Engineer: The site is all loops, with greasy side chains exposed among polar amides and charges. A binder has to cover the former without stranding the latter away from water. The target is a reactive intermediate/imine deaminase from Desulfonatronum, and the binder is a nanobody, numbered sequentially rather than by an antibody scheme.

The target sequence is: MKHCIATPDAPKAIGPYSQAVRTGNLLFLSGQLPLDPQTMQFVPGGIAEQTRQVLTNARAVLKAAGSDLEQVVKATVLLKDMNDFAAMNGVYGEFFTSDHPARSTFQVAKLPLDALVEIELIAEIQE

The starting nanobody is: QVKLQQSGGGLVQPGGSLRLSCAASESLSRFPIMGWYRQAPGNQRELVATILDDGSTYYADSVKGRFTISRDNAKNTVYLQMNNLEPGDTAVYYCNLGSLDGDRLSDIYWGQGTQVTVSS

In silico complex, binder last:
């Protein structure tokens, strides 16, 4: 049975989507942007600061669904500029420290609101 | 193609009031995220206020109780009412609007900037 997840600790959904959807033991997160959940504006700074906020938002959604980072099985990282990979990856490695999820990373033509990075996750939920 | 035209700034004495306007060339229904920033000389641009399409608002601590963000959908205009102005409020003020394109957040648009000067 499909269950929609919402938390005020991550940016609210703007549009016809949920922050995450659970089906069975799998959780599918919408792509996260580097928005501050309180202001709905981007955090100041560049790729490192944006990646940190993206993953902070994603973790808040995971926790609201009864999951956390160690249960993530797939990450998809969308970059405005592939030259930002090393800086993004440095921050990413602070969040995913062991038993790393499967991952795709690639450059896109445009991200919403001119973001430098967007990350979507697939995770498991125990039980 | 979206154009934002700012107005309403100027010179004012401490304790005075100004209202900034940011008129969009399209319906405000396209912009679920609206905000005001300011930048004083030598400083980074800082967020002042945000209003969302559901009416919720945010204000920086330095302006709470003195500034009010609002919108008028009939005029496609976002406002910043600034009361009890202080010299520290002197800056160039910029509005921004974040758009939906179909079902997703798409573009961000910035106004041209409006100078506000508070001096005795």
């Amino acid at each position: 049975m499909k269950h929609c997840i919402a938390t005020p600790d991550a940016p609210k959904a703007i549009g016809p989507y949920s922050q995450a959807v659970r089906t069975g033991n799998l959780l599918f997160l919408s792509g996260q942007l580097p928005l501050d959940p309180q202001t709905m504006q981007f955090v100041p700074g560049g790729i490192a600061e944006q990646t940190r906020q993206v993953l902070t938002n994603a973790r808040a959604v995971l926790k609201a669904a009864g999951s956390d980072l160690e249960q993530v099985v797939k990450a998809t990282v969308l970059l405005k500029d592939m030259n930002d990979f090393a800086a993004m990856n440095g921050v990413y490695g602070e969040f995913f420290t062991s038993d790393h999820p499967a991952r795709s990373t690639f450059q896109v033509a445009k991200l919403p609101l001119d973001a430098l990075v967007e990350i979507e996750l697939i995770a498991e939920i125990q039980e | 193609q979206v154009k934002l035209q700012q107005s309403g700034g100027g010179l004012v004495q401490p304790g005075g009031s100004l209202r900034l306007s940011c008129a969009a060339s399209e319906s405000l229904s396209r912009f679920p995220i609206m905000g005001w920033y300011r930048q004083a000389p030598g400083n980074q641009r800082e967020l002042v206020a945000t209003i969302l399409d559901d009416g919720s608002t945010y204000y920086a601590d330095s302006v709470k109780g003195r500034f009010t963000i609002s919108r008028d959908n009939a005029k496609n205009t976002v406002y910043l009412q600034m009361n009890n102005l202080e010299p520290g409020d002197t800056a160039v003020y910029y509005c921004n609007l974040g758009s939906l394109d179909g079902d997703r957040l798409s573009d961000i648009y910035w106004g041209q900037g409006t100078q506000v000067t508070v001096s005795s």

Analyst: All structures and changes in binding here are computed predictions, with nothing measured. Each step is compared with the template, meaning the best design so far.

Engineer: Step one is L52R+D53L+L100Y. In the binder's CDR2, Leu52 rests on target Met40 and Asp53 forms a salt bridge with target Lys12. In CDR3, Leu100 lies against target Ile14.

Analyst: Predicted affinity falls sharply, and the model finds no reliable binding arrangement. Removing an acid and adding a base near Lys12 could be costly, but the three substitutions cannot be separated.

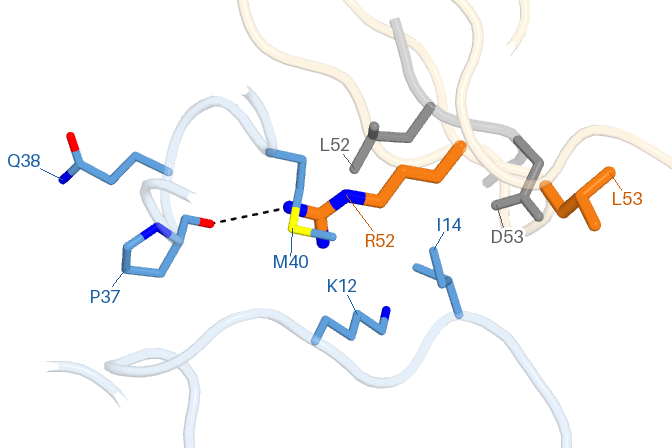
L52R and D53L near target Lys12, Ile14 and Met40, with old side chains in gray, new ones in orange and target residues in blue. Only one of the repeated predictions is pictured each time, with dashes for its possible hydrogen bonds; the text follows the consensus of the predictions, so the two can differ.

Engineer: What about L52Q+D54L+I108M? Besides Leu52, that replaces Asp54, the other partner of target Lys12, and CDR3's Ile108, which touches target Leu113 and Asp114.

Analyst: It comes out far behind in the prediction, again without a dependable structure. Giving up both a hydrophobic contact and a salt bridge may explain it, though no single substitution can be blamed.

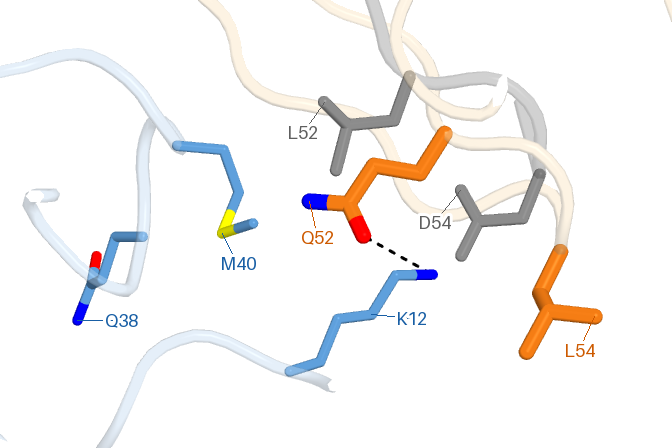
L52Q and D54L with target Lys12, Gln38 and Met40.

Engineer: The binder's Thr50, in CDR2, only grazes target Thr39 and Gln41. What does T50A do?

Analyst: It is predicted to be harmless, and the template stays. Alanine grazes the same pair. Elsewhere, the backbone of binder Met34 bonds to Gln41 and Leu52 reaches Thr39, while Asp54 loses its salt bridge. The threonine seems to contribute little here.

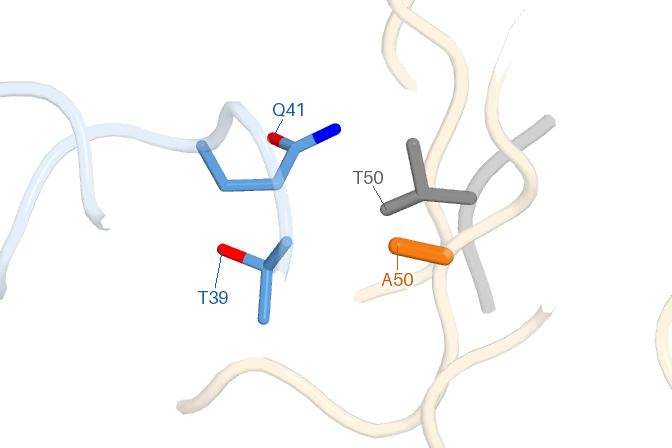
T50A beside target Thr39 and Gln41.

Engineer: I33V shortens a CDR1 side chain that sits against target Met40.

Analyst: Predicted affinity is lower. Valine still reaches Met40, but the binder's Asp103 loses target Pro16, and its Leu105 loses target Ile14 and Leu113. Isoleucine's extra carbon may help seat the nanobody so that CDR3 can make those contacts.

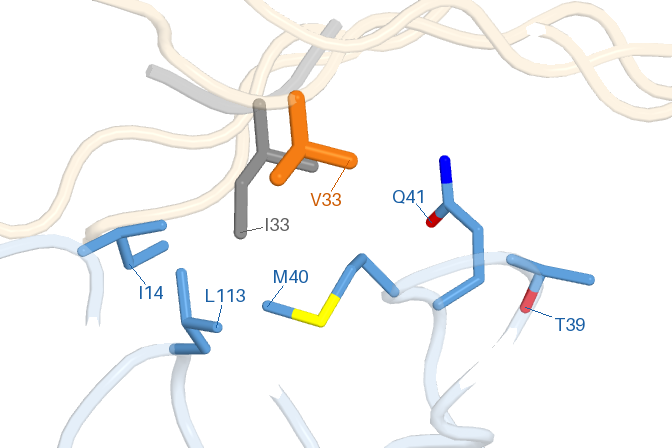
I33V among target Ile14, Met40, Gln41 and Leu113.

Engineer: In CDR2, the ring of Tyr58 lies on target Thr39. How does Y58M fare?

Analyst: It is predicted to destabilize the complex. Methionine touches target Gln38 as well as Thr39, so reaching more residues is not enough. A flexible chain probably covers this patch less well than a rigid, flat ring.

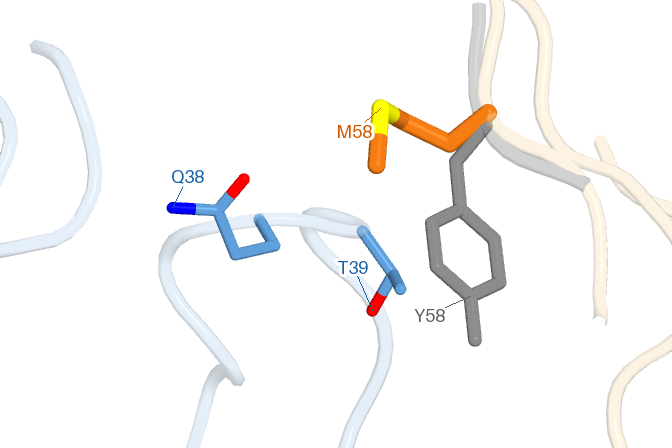
Y58M next to target Gln38 and Thr39.

Engineer: T50N puts an amide where threonine brushes target Thr39 and Gln41.

Analyst: Predicted affinity is essentially unchanged, so it is not adopted. Asparagine hydrogen-bonds to the Thr39 backbone and to Gln41, and both it and binder Ile33 nestle against Gln41. The new bonds may only repay the cost of taking those polar groups out of water.

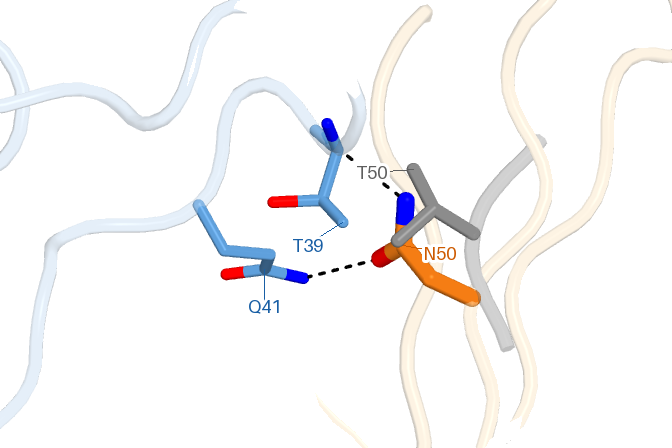
T50N with target Thr39 and Gln41.

Engineer: Asn96, at the base of CDR3, hydrogen-bonds to target Gln41. What happens with N96L?

Analyst: That is predicted to be harmful. Leucine is similar in size but cannot make the bond, and it hardly touches Gln41. The target's amide likely loses a partner and gets nothing in return.

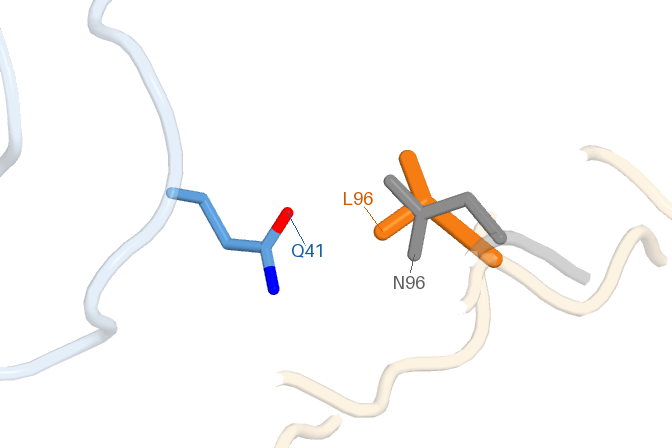
N96L near target Gln41.

Engineer: I33G removes the CDR1 side chain that contacts target Met40.

Analyst: Predicted affinity is much lower, and no trustworthy complex emerges. Together with valine, this suggests that the penalty grows as hydrophobic bulk is removed. Glycine may also loosen the loop.

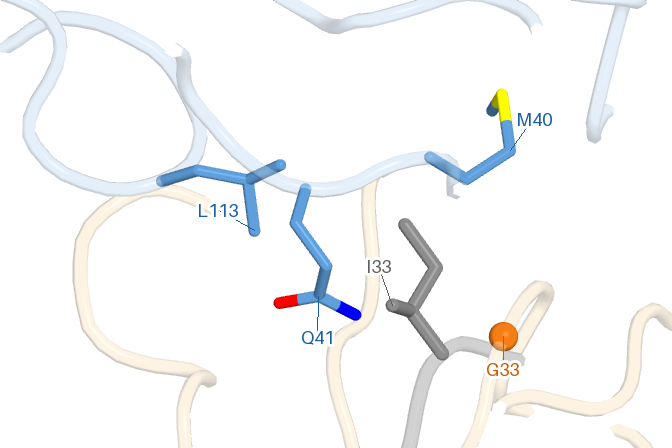
I33G with target Met40, Gln41 and Leu113.

Engineer: And D53G, replacing one of the two CDR2 acids paired with target Lys12?

Analyst: Predicted affinity falls. Glycine makes no lasting contact with the target. The lost charge pair is the simplest explanation, although added backbone flexibility could contribute.

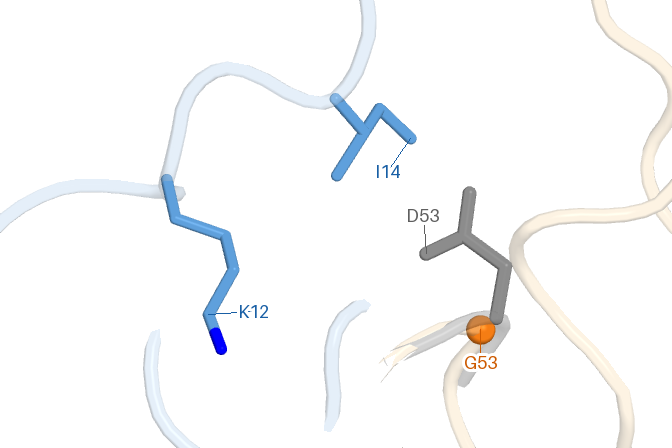
D53G near target Lys12 and Ile14.

Engineer: Y58W swaps the ring on target Thr39 for an indole.

Analyst: It is predicted to stabilize the complex and becomes the template. Tryptophan keeps the Thr39 contact, and binder Thr50 now settles against that residue too. With methionine behind tyrosine and tryptophan ahead, the position appears to reward a broad aromatic face.

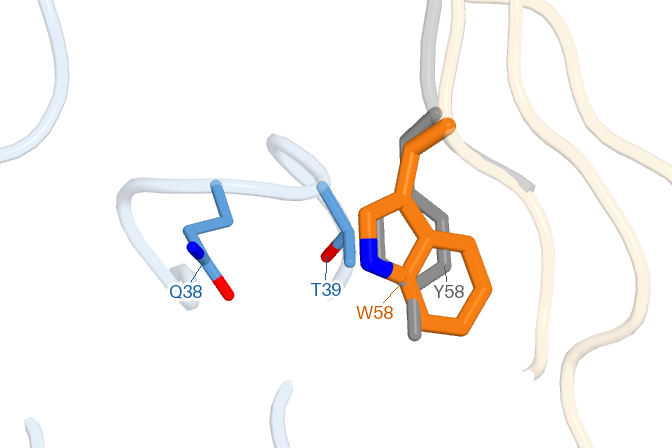
Y58W beside target Gln38 and Thr39.

Engineer: On this template, Ile108 in CDR3 leans on target Leu113. What does I108R give?

Analyst: It comes out behind in the prediction. Arginine keeps the Leu113 contact and hydrogen-bonds to target Gln41, but binder Asn96 loses its own bond to Gln41. It may simply displace an existing partner while bringing a charge that is costly to bury.

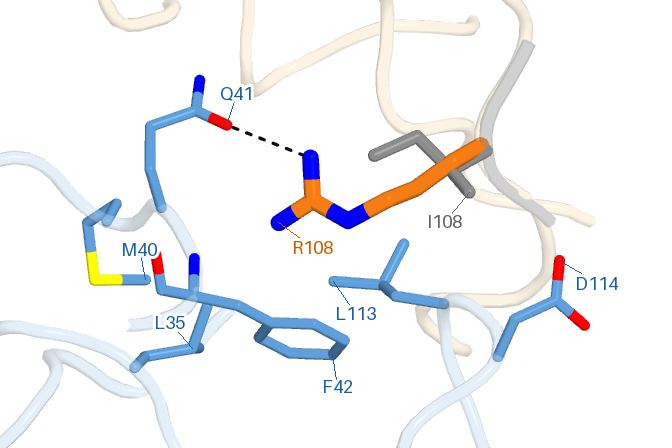
I108R among target Gln41, Phe42, Leu113 and Asp114.

Engineer: G98Y+D107Q+I108H lies wholly in CDR3. Gly98 scarcely meets target Leu113, Asp107 pairs with target Lys110, and Ile108 rests on Leu113.

Analyst: Predicted affinity drops steeply, with no pose reliable enough to read. Losing the Lys110 salt bridge or crowding Leu113 with two rings could be responsible, but this gives no verdict on any one substitution.

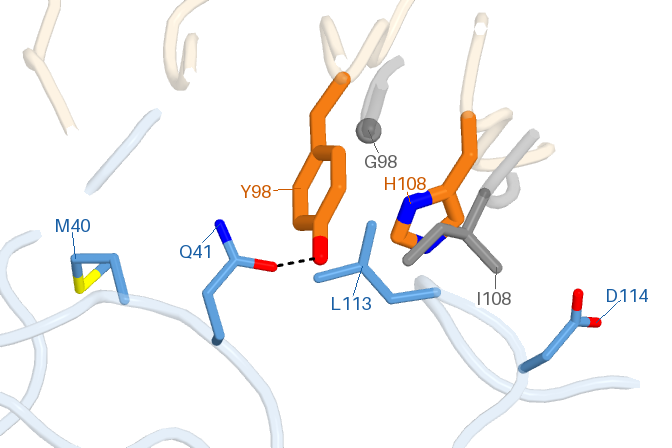
G98Y and I108H with target Met40, Gln41, Leu113 and Asp114.

Engineer: How about D54F+S99D+D107R? Asp54 and Asp107 pair with target Lys12 and Lys110 respectively, and CDR3's Ser99 just skims target Leu113.

Analyst: The set is predicted to be very harmful, and the binder's placement becomes uncertain. Both lysines lose an acidic partner, and Lys110 could face a like charge. That is a plausible cause, though the added acid near Leu113 may matter too.

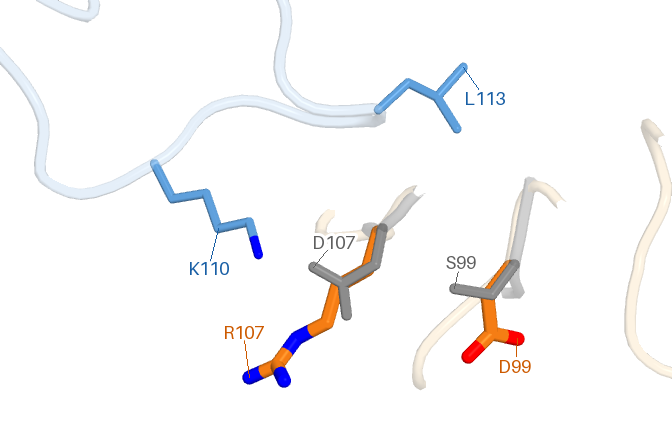
D107R and S99D near target Lys110 and Leu113.

Engineer: Take G98Y alone, where the glycine makes only glancing contact with target Leu113.

Analyst: Predicted affinity rises, and Tyr98 joins Trp58 in the template. The tyrosine lies against target Gln41 and Leu113 and hydrogen-bonds to Gln41 and the backbone of target Phe42, while binder Ile33 loses a contact with Ile14. It seems to fill empty space with a ring while satisfying polar groups. The earlier triple therefore hid a substitution that is favorable by itself.

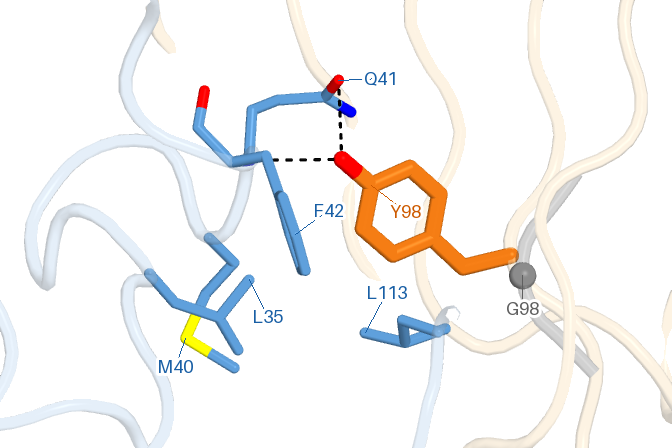
G98Y among target Met40, Gln41, Phe42 and Leu113.

Engineer: Leu100 in CDR3 now barely reaches target Ile14. What does L100M change?

Analyst: Predicted affinity holds about level, and the template keeps leucine. Methionine makes fuller contact with Ile14, but binder Asp53 loses its salt bridge to Lys12. The two effects may cancel.

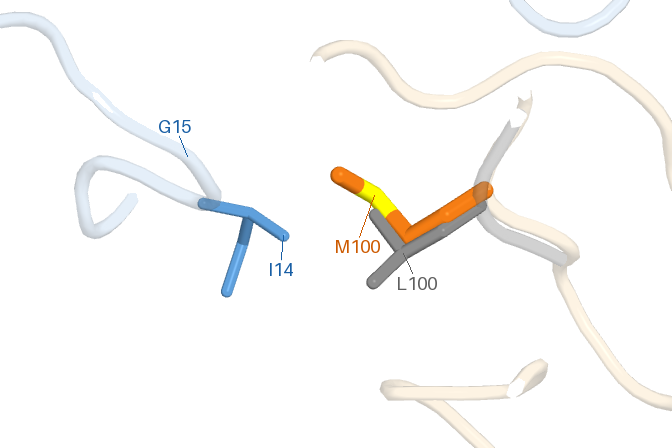
L100M beside target Ile14 and Gly15.

Engineer: Consider S56Y+L100M+I108R. Ser56 in CDR2 has no consistent target contact, Leu100 grazes target Ile14, and Ile108 sits on target Leu113.

Analyst: This comes out ahead in the prediction, and all three enter the template. Tyr56 hydrogen-bonds to the backbone of target Gln38, and Met100 rests on Ile14. Arg108 lies along Phe42 and Leu113 and bonds to the Leu113 backbone. Binder Thr50 gains a bond to the Thr39 backbone but leaves Gln41, Asn96 loses its Gln41 bond, and Asp53 loses its salt bridge.

Engineer: Can the gain be assigned, given that L100M was neutral and I108R unfavorable?

Analyst: No. Tyr56 is a candidate, but it never appears alone, and the earlier I108R came before Tyr98. With tyrosine now bonded to Gln41, arginine may take up a more useful position, and the Asn96 bond may matter less.

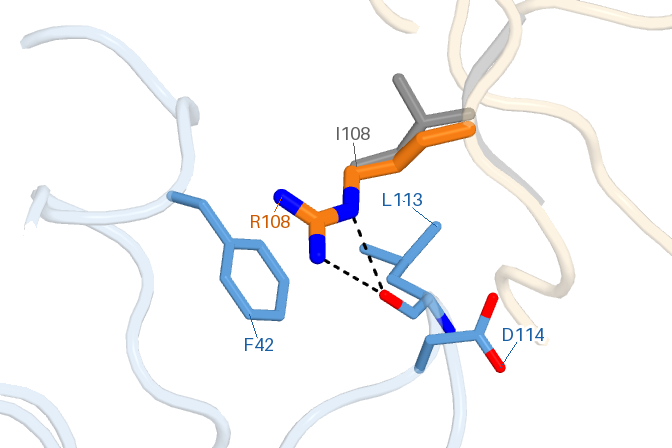
I108R with target Phe42, Leu113 and Asp114.

Engineer: L52H places a polar ring where CDR2's leucine meets target Met40.

Analyst: Predicted affinity is lower, so leucine stays. Histidine keeps the Met40 contact and hydrogen-bonds to target Lys12 and the Thr39 backbone. Binder Thr50 loses its bond to that backbone and turns to Gln41, while binder Pro32 comes off Ile14. The new bonds probably do not make up for the disturbed packing and a less hydrophobic neighbor for Met40.

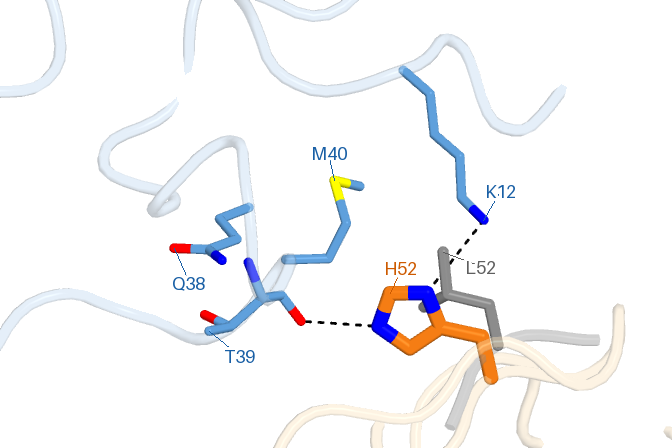
L52H among target Lys12, Gln38, Thr39 and Met40.

Engineer: Which design is best overall?

Analyst: The one carrying S56Y+Y58W+G98Y+L100M+I108R. Its predicted affinity is far higher than the starting nanobody's, and its interface is modelled with confidence.

Its sequence is: QVKLQQSGGGLVQPGGSLRLSCAASESLSRFPIMGWYRQAPGNQRELVATILDDGYTWYADSVKGRFTISRDNAKNTVYLQMNNLEPGDTAVYYCNLYSMDGDRLSDRYWGQGTQVTVSS

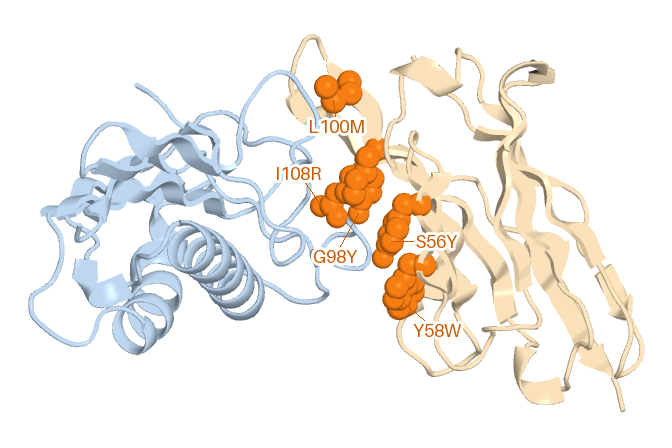
The final complex, with the target in pale blue, the binder in pale orange and side chains that differ from the start as orange spheres.

Engineer: So what does this target want from a binder?

Analyst: The predictions favor aromatic side chains along the target's Gln38 to Phe42 loop: a broad ring at binder position 58 over Thr39, and tyrosine at 98 to combine packing with hydrogen bonds. Tyr56 and Arg108 add bonds to the target backbone, though they are favored only as part of a set. Target Gln41 prefers polar partners, supplied by Tyr98 and framework Tyr37, with framework Leu47 packed alongside.

The greasy patches favor hydrophobic cover. The binder's Ile33 and Leu52 meet Met40, its Pro32, Met100 and Leu105 meet Ile14, and Leu105 also reaches Leu113, whose backbone bonds to binder Ser106. Acids suit the lysines, with Asp54 at Lys12 and Asp107 at Lys110, although Asp107 also sits near the like charge of target Asp114. The evidence for those two acids comes only from contacts and combined substitutions. Binder positions 50 and 100 tolerate the alternatives tried singly.

The predictions argue against shrinking Ile33, putting polar residues at 52, giving up the ring at 58, or stripping Asp53 or a hydrogen-bonding partner of Gln41 without compensation. They also show that an added hydrogen bond need not raise predicted affinity, especially when it displaces one already there.